# Side-chain chemistry at the interface of a minibinder and a DUF2797 protein

The site considered here, on a bacterial DUF2797 domain-containing protein, mixes aromatic rings with charged side chains and the exposed backbone of loops. A binder has to cover the nonpolar surfaces while compensating any polar groups that it deprives of water.

The target sequence is: MHTGALRKMHAALDPGTGRVRYTLQLGEAVIDLNGRLGTGLTVRATGERTCVLCGRAVTRFFGQGFCYPCSRDAPEASECIVRPELCRAHLGEGRDPAWERAHHDQEHLVYLSFTGGVKVGVTRSTQVPVRWIDQGAVQALPIARTPHRQCAGLIEVALKAVFADRTDWRAMLRHVQPPPDALPAQRPRALQAIPSALQAHALHAEAVVHLQYPVDHLPPKVRSVNLEKEPEVGGTLAAIKGQYLVWADGRVLNVRNHSGFHIELDDARPAGAPRS

The starting design, a minibinder of 93 residues, is: MRKVTKEEFEKLPFPVKEAIADFLRIYSDDDEITYGNVTYEATDDVEIDPEKGELRVYYGDKVAVIRGKITDKPDGIEFEPEGVDYKYAEEVE

This is the structural model for those sequences.
Amino acid sequence: MHTGALRKMHAALDPGTGRVRYTLQLGEAVIDLNGRLGTGLTVRATGERTCVLCGRAVTRFFGQGFCYPCSRDAPEASECIVRPELCRAHLGEGRDPAWERAHHDQEHLVYLSFTGGVKVGVTRSTQVPVRWIDQGAVQALPIARTPHRQCAGLIEVALKAVFADRTDWRAMLRHVQPPPDALPAQRPRALQAIPSALQAHALHAEAVVHLQYPVDHLPPKVRSVNLEKEPEVGGTLAAIKGQYLVWADGRVLNVRNHSGFHIELDDARPAGAPRS
Amino acid sequence: MRKVTKEEFEKLPFPVKEAIADFLRIYSDDDEITYGNVTYEATDDVEIDPEKGELRVYYGDKVAVIRGKITDKPDGIEFEPEGVDYKYAEEVE
Repeated sequence: MHTGALRKMHAALDPGTGRVRYTLQLGEAVIDLNGRLGTGLTVRATGERTCVLCGRAVTRFFGQGFCYPCSRDAPEASECIVRPELCRAHLGEGRDPAWERAHHDQEHLVYLSFTGGVKVGVTRSTQVPVRWIDQGAVQALPIARTPHRQCAGLIEVALKAVFADRTDWRAMLRHVQPPPDALPAQRPRALQAIPSALQAHALHAEAVVHLQYPVDHLPPKVRSVNLEKEPEVGGTLAAIKGQYLVWADGRVLNVRNHSGFHIELDDARPAGAPRS
Repeated sequence: MRKVTKEEFEKLPFPVKEAIADFLRIYSDDDEITYGNVTYEATDDVEIDPEKGELRVYYGDKVAVIRGKITDKPDGIEFEPEGVDYKYAEEVE
């Protein structure tokens, strides 16, 4: 049994295979979640909550795991995280200009992804492929490369006229595999939607990136668990995709949405079960 | 308590809208609600009482009670939140 405050699952893409591997850090433990696929896994909320940034105990968060002072003041909690078009880091502005410059005044990509449907998104180039993995994308296609976050955000805003900008998490968990040309077929439409002043940033020939998730079995219907309402979820772990743990009985838990919740993780393996 | 208009809702400070999004994410079962997409129409009602320091967001049989320092100005609501509680709507007056 392991205990600690939740943070998002760490994800990496295996070189050369396109296969995603997940780990979870709880206190001092680093847990290989792929190795738990097909075995018993139980998540139990303790009732404690701490700010993911400063460690302050809280009764409620303001945003994804922040206390109010961090939500107000920390650059990690700034509005431009969710609305990149508002970013002014390249102009020396922001809650913490040095932090903003280091993170936002850097190369970004505007991309299409398939997460159950085609959507547009923005990511710092150094967060590829983790940003796509966190969304549960099975395909991703960069369509613009920009010098900073605001420029990528402005392109994204324009593309919202023709593409969705959020994941339908139920559709994502149905795990539909689109044809290989699903995203390339959309490229001309995406490039046409880029504002004329920003066309120099367009990428005309990028290859599709493919992502494979650890899936043993996908239940036909899913129900999201919120640890606020239902403090324990356990059973056979059937899949891991995006930031979701998926149990064989159809319950799913978004790990990132529970950032800062303290949990007990109980992992047991059936006797004689194979290892990968 | 007075009703908050759609115009006033849209001008609420970012941390207050994040708290509203957190509440709605739990009770509307929309895991993808954020500050950037939360709308007045996603709520059943929004009320404010600056003297009590409360903003209330209703959804179904639940209410989020966001407490803090509230200044109700002609050009908008200034709000420094200090805490949030979730209650059944029947528990508030």

All structures and binding outcomes below are computed, and none has been checked by experiment. Each step alters the working design, meaning the best sequence found up to that point.

## 1. Positions 26, 31 and 76

Adding valine in place of Ile26, proline in place of Asp31 and histidine in place of Gly76 to the binder is predicted to make binding tighter. The valine preserves contacts with target Asn226, Glu228 and Lys229, and the histidine has no lasting partner. The proline packs against target Trp169, Ser224 and Tyr244, giving up aspartate's side-chain hydrogen bonds, while binder Glu32 gains one to that tyrosine. This step alone cannot apportion the credit, and all three changes are carried forward.

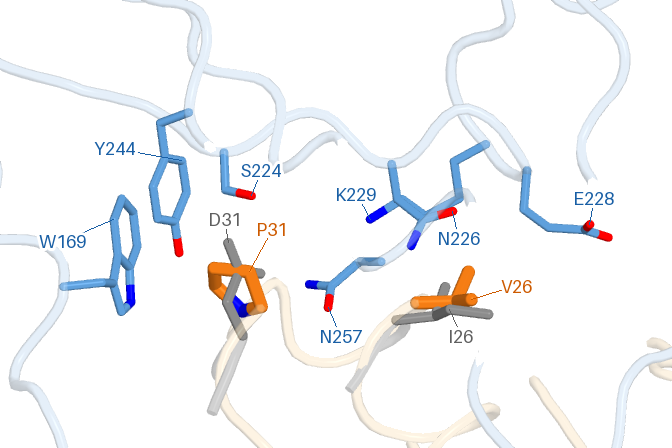
Proline in place of Asp31 and valine in place of Ile26, with old side chains gray, new ones orange and target residues, including Trp169, Lys229 and Tyr244, blue. Throughout, dashed lines are the polar contacts of just the one model drawn; a bond that most other predictions lack is treated as absent in the text.

## 2. Position 31

The variant with aspartate in place of Pro31 is expected to bind less tightly than the working design. Aspartate recovers its hydrogen bonds to target Ser224 and Tyr244, but binder Glu32 loses its own to the tyrosine. This reversal isolates the value of proline, which stays. Its ring plausibly stiffens the loop and spares the cost of desolvating a charge beside aromatic residues.

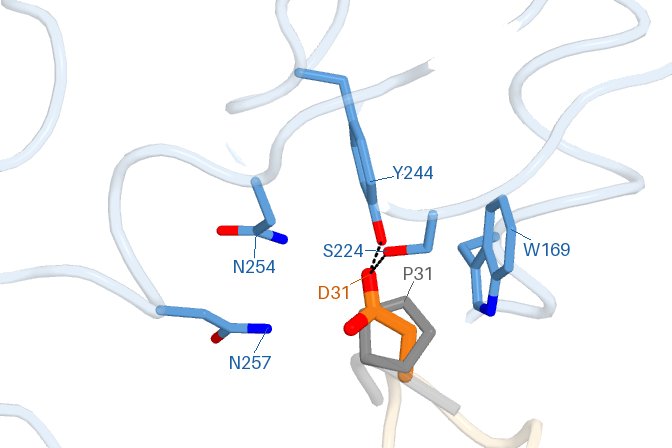
Aspartate in place of Pro31, with target Trp169, Ser224, Tyr244 and Asn257.

## 3. Positions 18, 27 and 84

With leucine in place of Glu18, lysine in place of Tyr27 and proline in place of Val84, the binder is predicted to bind less avidly. The leucine adds contact with target Phe62, but the lysine loses tyrosine's packing against target Lys229, and the proline only grazes target Arg60 and Phe62. Binder Asp22 also parts from target Gly63. Any of these losses could be responsible, and none of the changes is kept.

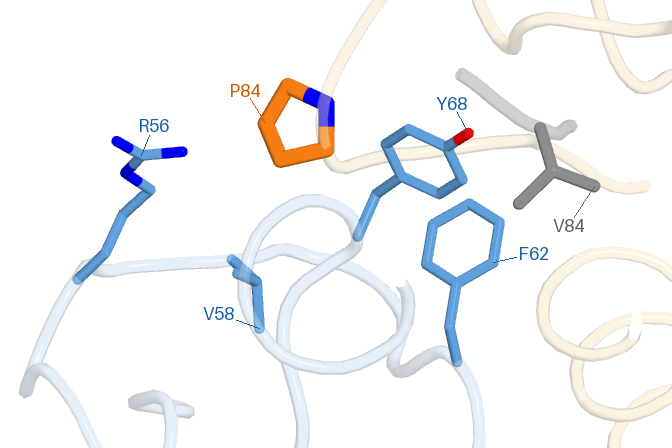
Proline in place of Val84 near target Arg56, Val58, Phe62 and Tyr68, with the old binder superposed on the new pose.

## 4. Position 22

With asparagine in place of Asp22, the binder's predicted hold on the target tightens. Aspartate hydrogen-bonds to the backbone of target Gly63, whereas asparagine also reaches that of Phe61. An amide can donate as well as accept hydrogen bonds, which probably suits exposed backbone better than a carboxylate does. Asn22 joins the working design.

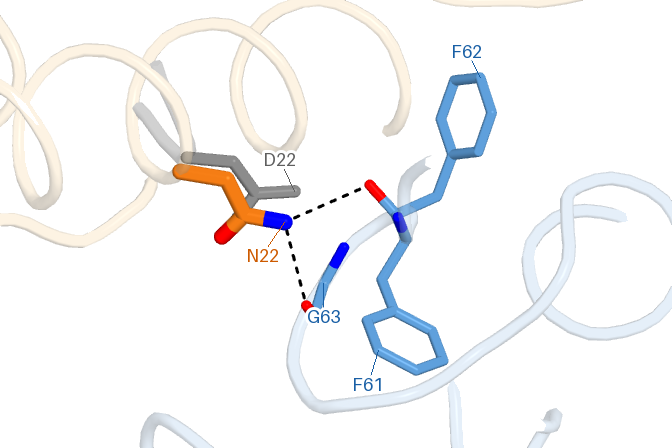
Asparagine in place of Asp22, with target Phe61, Phe62 and Gly63.

## 5. Positions 15, 18 and 31

The sequence containing leucine in place of Pro15, asparagine in place of Glu18 and aspartate in place of Pro31 is predicted to bind far more loosely. The leucine settles against target Ser71 and Arg72, but the asparagine loses contact with target Gly63, and the bond from binder Glu32 to target Tyr244 disappears again. Step 2 implicates the aspartate, although the other changes may deepen the loss. All are discarded.

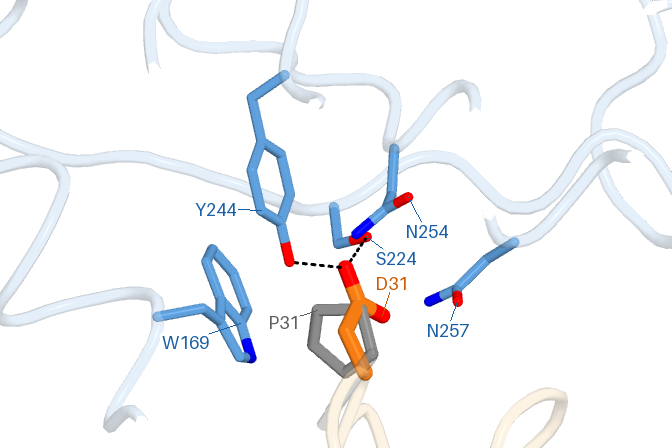
Aspartate in place of Pro31, among target Trp169, Ser224, Tyr244, Asn254 and Asn257.

## 6. Position 26

Introducing glutamine in place of Val26 is expected to make binding much weaker. The residue's backbone still hydrogen-bonds to target Lys229, but its packing against target Asn226 and Lys229 is lost, leaving only Glu228. Although these neighbours are polar, they appear to offer a surface suited to a branched, nonpolar side chain. Valine stays.

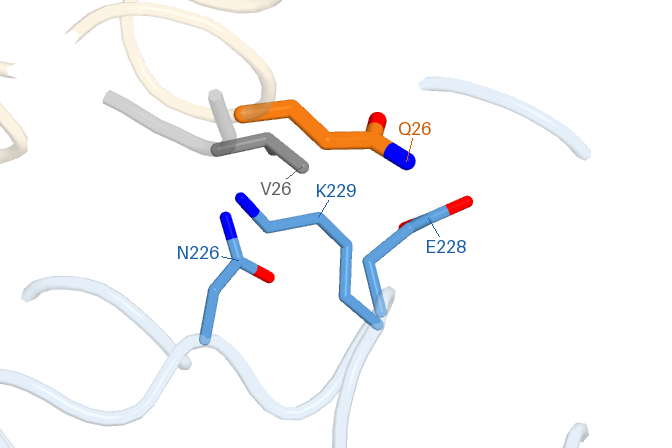
Glutamine in place of Val26, with target Asn226, Glu228 and Lys229.

## 7. Position 22

The variant with phenylalanine in place of Asn22 is computed to bind less tightly than the working design. The ring lies against target Phe61 and Phe261 but cannot hydrogen-bond to the loop backbone. Aromatic packing seems an inadequate exchange for those bonds, and asparagine is retained.

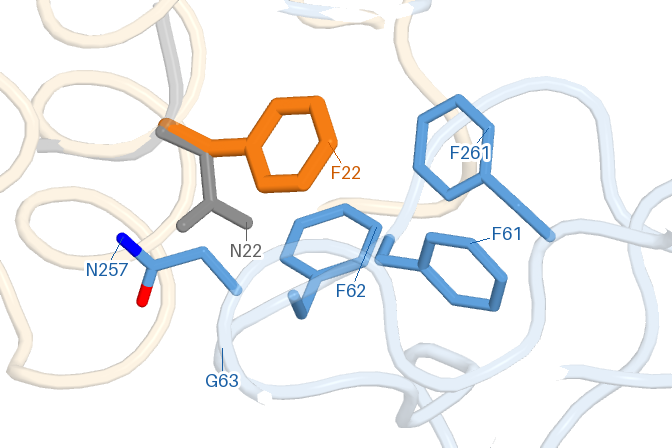
Phenylalanine in place of Asn22, with target Phe61, Phe62, Gly63 and Phe261.

## 8. Position 14

With histidine in place of Phe14, the binder is expected to bind far less avidly. Phenylalanine rests on target Ser78, Glu79 and Val82, whereas histidine finds no stable contact and the binder adopts a different pose. This suggests that the hydrophobic ring anchors the binder's helix in a way the smaller, more polar imidazole cannot. The change is rejected.

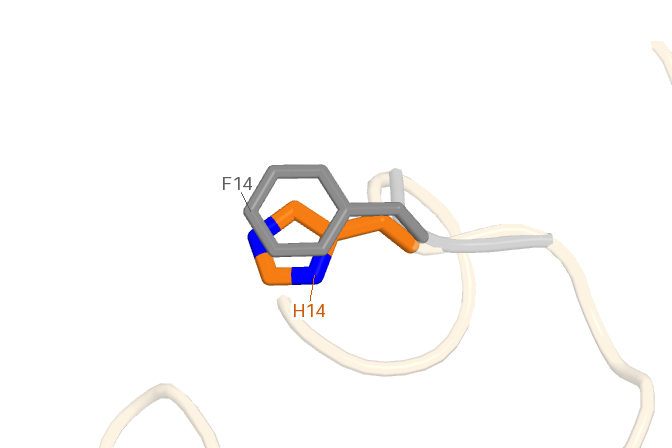
Histidine in place of Phe14, with the old binder superposed on the new pose and no target residue near enough to draw.

## 9. Positions 14, 22 and 35

With lysine in place of Phe14, serine in place of Asn22 and lysine in place of Tyr35, the modelled hold loosens greatly. The pose shifts, and none of the new residues engages the target consistently. The losses include the tyrosine's hydrogen bond to target Glu79 and its packing against Glu79, Val82 and Arg83. Given step 8, removing binder Phe14 might suffice, but the contributions cannot be separated. The working design stands.

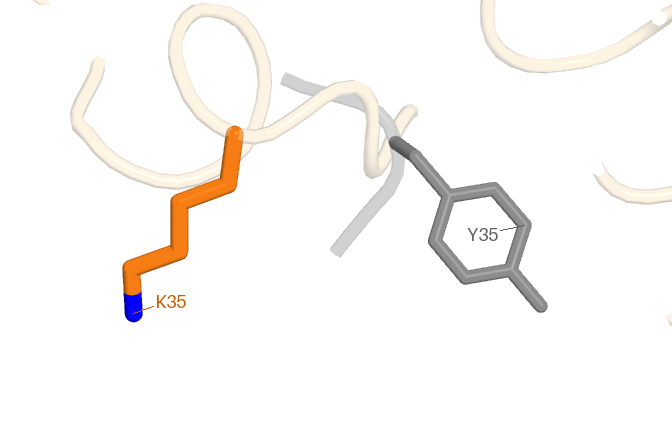
Lysine in place of Tyr35, with the old binder overlaid on the new pose and no target residue close enough to show.

## 10. Positions 15, 35 and 80

The sequence containing glutamate in place of Pro15, phenylalanine in place of Tyr35 and glycine in place of Glu80 is computed to bind far more loosely. The new glutamate meets target Tyr68 and forms a salt bridge with target Arg95, while position 80 remains marginal. The phenylalanine, lacking a hydroxyl, loses the hydrogen bond to target Glu79 and touches only Val82. Binder Phe14, Val26 and Asp30 also lose contacts. The missing hydroxyl is a plausible but unproven cause, and no change is kept.

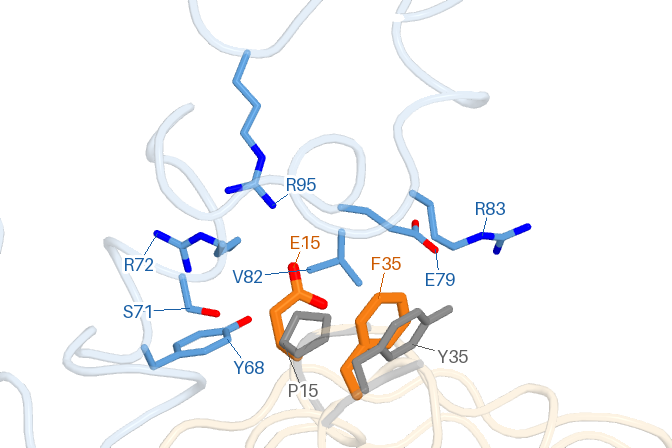
Phenylalanine in place of Tyr35 and glutamate in place of Pro15, with target Tyr68, Glu79, Val82, Arg83 and Arg95.

## 11. Position 29

Putting asparagine in place of Asp29 is expected to leave binding about the same. A salt bridge with target Arg170 gives way to glancing contacts with target Trp169, Ser224 and Lys229. The ion pair apparently contributes little, perhaps because water competes for both charges. Aspartate remains.

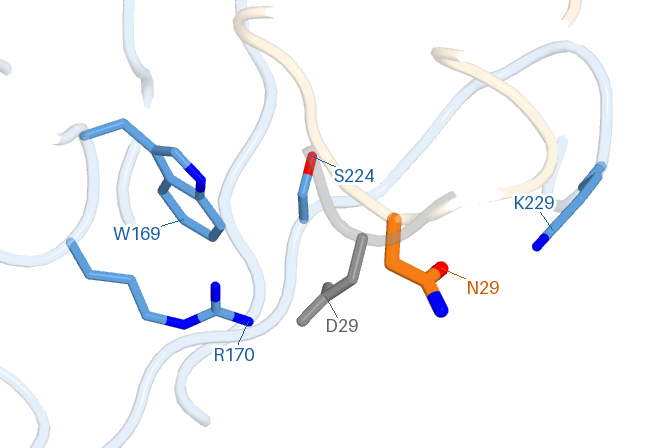
Asparagine in place of Asp29, with target Trp169, Arg170, Ser224 and Lys229.

## 12. Position 80

The variant with aspartate in place of Glu80 is predicted to bind about as well as the working design. The shorter side chain hydrogen-bonds to target Tyr68, which glutamate only brushes. The contacts do not explain why this brings no benefit, and glutamate is retained.

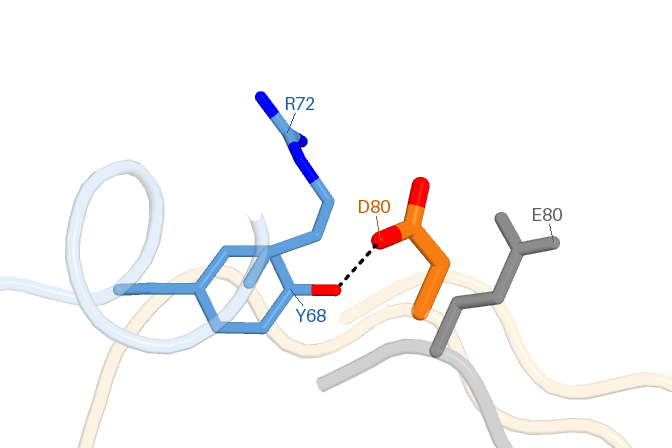
Aspartate in place of Glu80, with target Tyr68 and Arg72.

## 13. Position 32

With aspartate in place of Glu32, the binder is expected to bind much as before. A hydrogen bond to the backbone of target Trp169 replaces the one to Tyr244. The carboxylate also approaches the like charge of target Asp168, and binder Asp30 loses its salt bridge with target Arg166. Gains and losses may roughly cancel, and the change is not adopted.

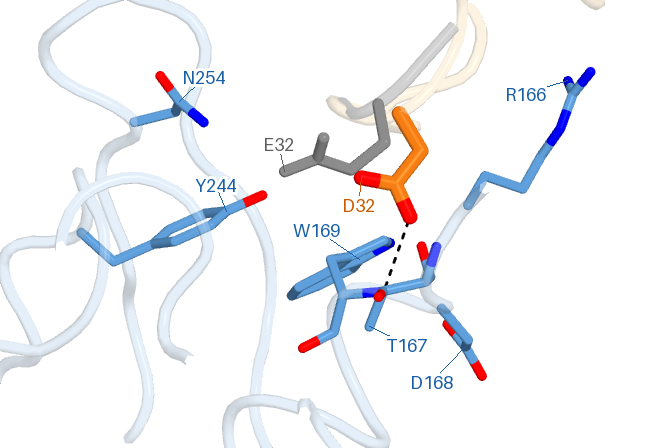
Aspartate in place of Glu32, with target Arg166, Asp168, Trp169 and Tyr244.

## 14. Position 81

With alanine in place of Pro81, the predicted hold tightens. Both residues pack against target Phe62 and Tyr68, so the gains appear elsewhere: binder Pro15 against target Ser71, binder Asn22 against target Gly63, and a hydrogen bond from binder Glu80 to target Tyr68. Removing proline's constraint from this strand may let the surrounding surface seat more closely. Alanine is kept.

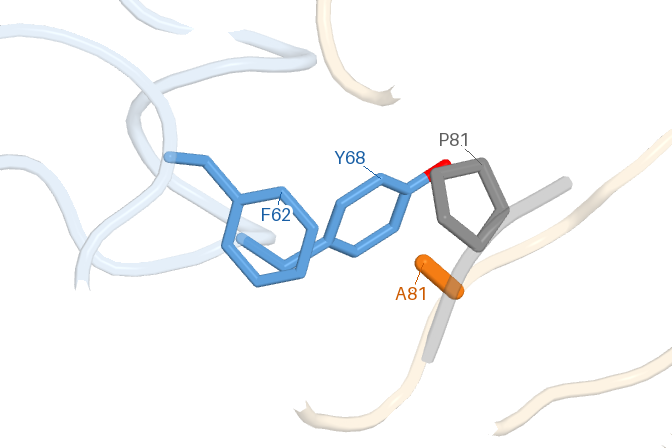
Alanine in place of Pro81, with target Phe62 and Tyr68.

## The resulting design and what the target favors

The best design overall carries Asn22, Val26, Pro31, His76 and Ala81. It is predicted to bind far better than the starting design, and its interface is modelled with confidence.

Its sequence is: MRKVTKEEFEKLPFPVKEAIANFLRVYSDDPEITYGNVTYEATDDVEIDPEKGELRVYYGDKVAVIRGKITDKPDHIEFEAEGVDYKYAEEVE

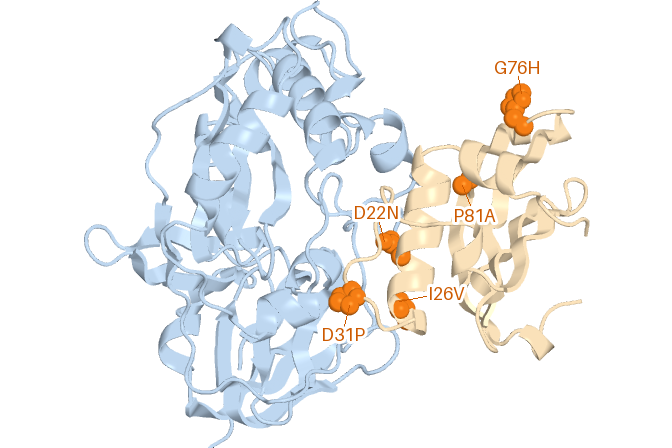
The whole final complex, with the target pale blue, the binder pale orange and side chains that differ from the start as orange spheres.

Along the binder's contacting helix, the predictions favor a hydrophobic ring at position 14, against target Ser78, Glu79 and Val82, and an amide at 22, paired with the backbone of target Phe61 and Gly63. Position 26 suits a branched aliphatic residue, although valine is never compared with isoleucine in isolation. Proline is favored at loop position 31, beside target Trp169 and Tyr244, yet alanine does better than proline at strand position 81. Keeping binder Tyr27, Tyr35 and Val84 seems prudent, on the weaker evidence of combined changes, while positions 29, 32 and 80 tolerate the conservative replacements tried.

The predictions disfavor polar replacements at binder positions 14 and 26, a bulky ring at 22 and a carboxylate at 31. Overall, they favor preserving nonpolar packing and matching the target's exposed backbone over simply accumulating salt bridges and hydrogen bonds.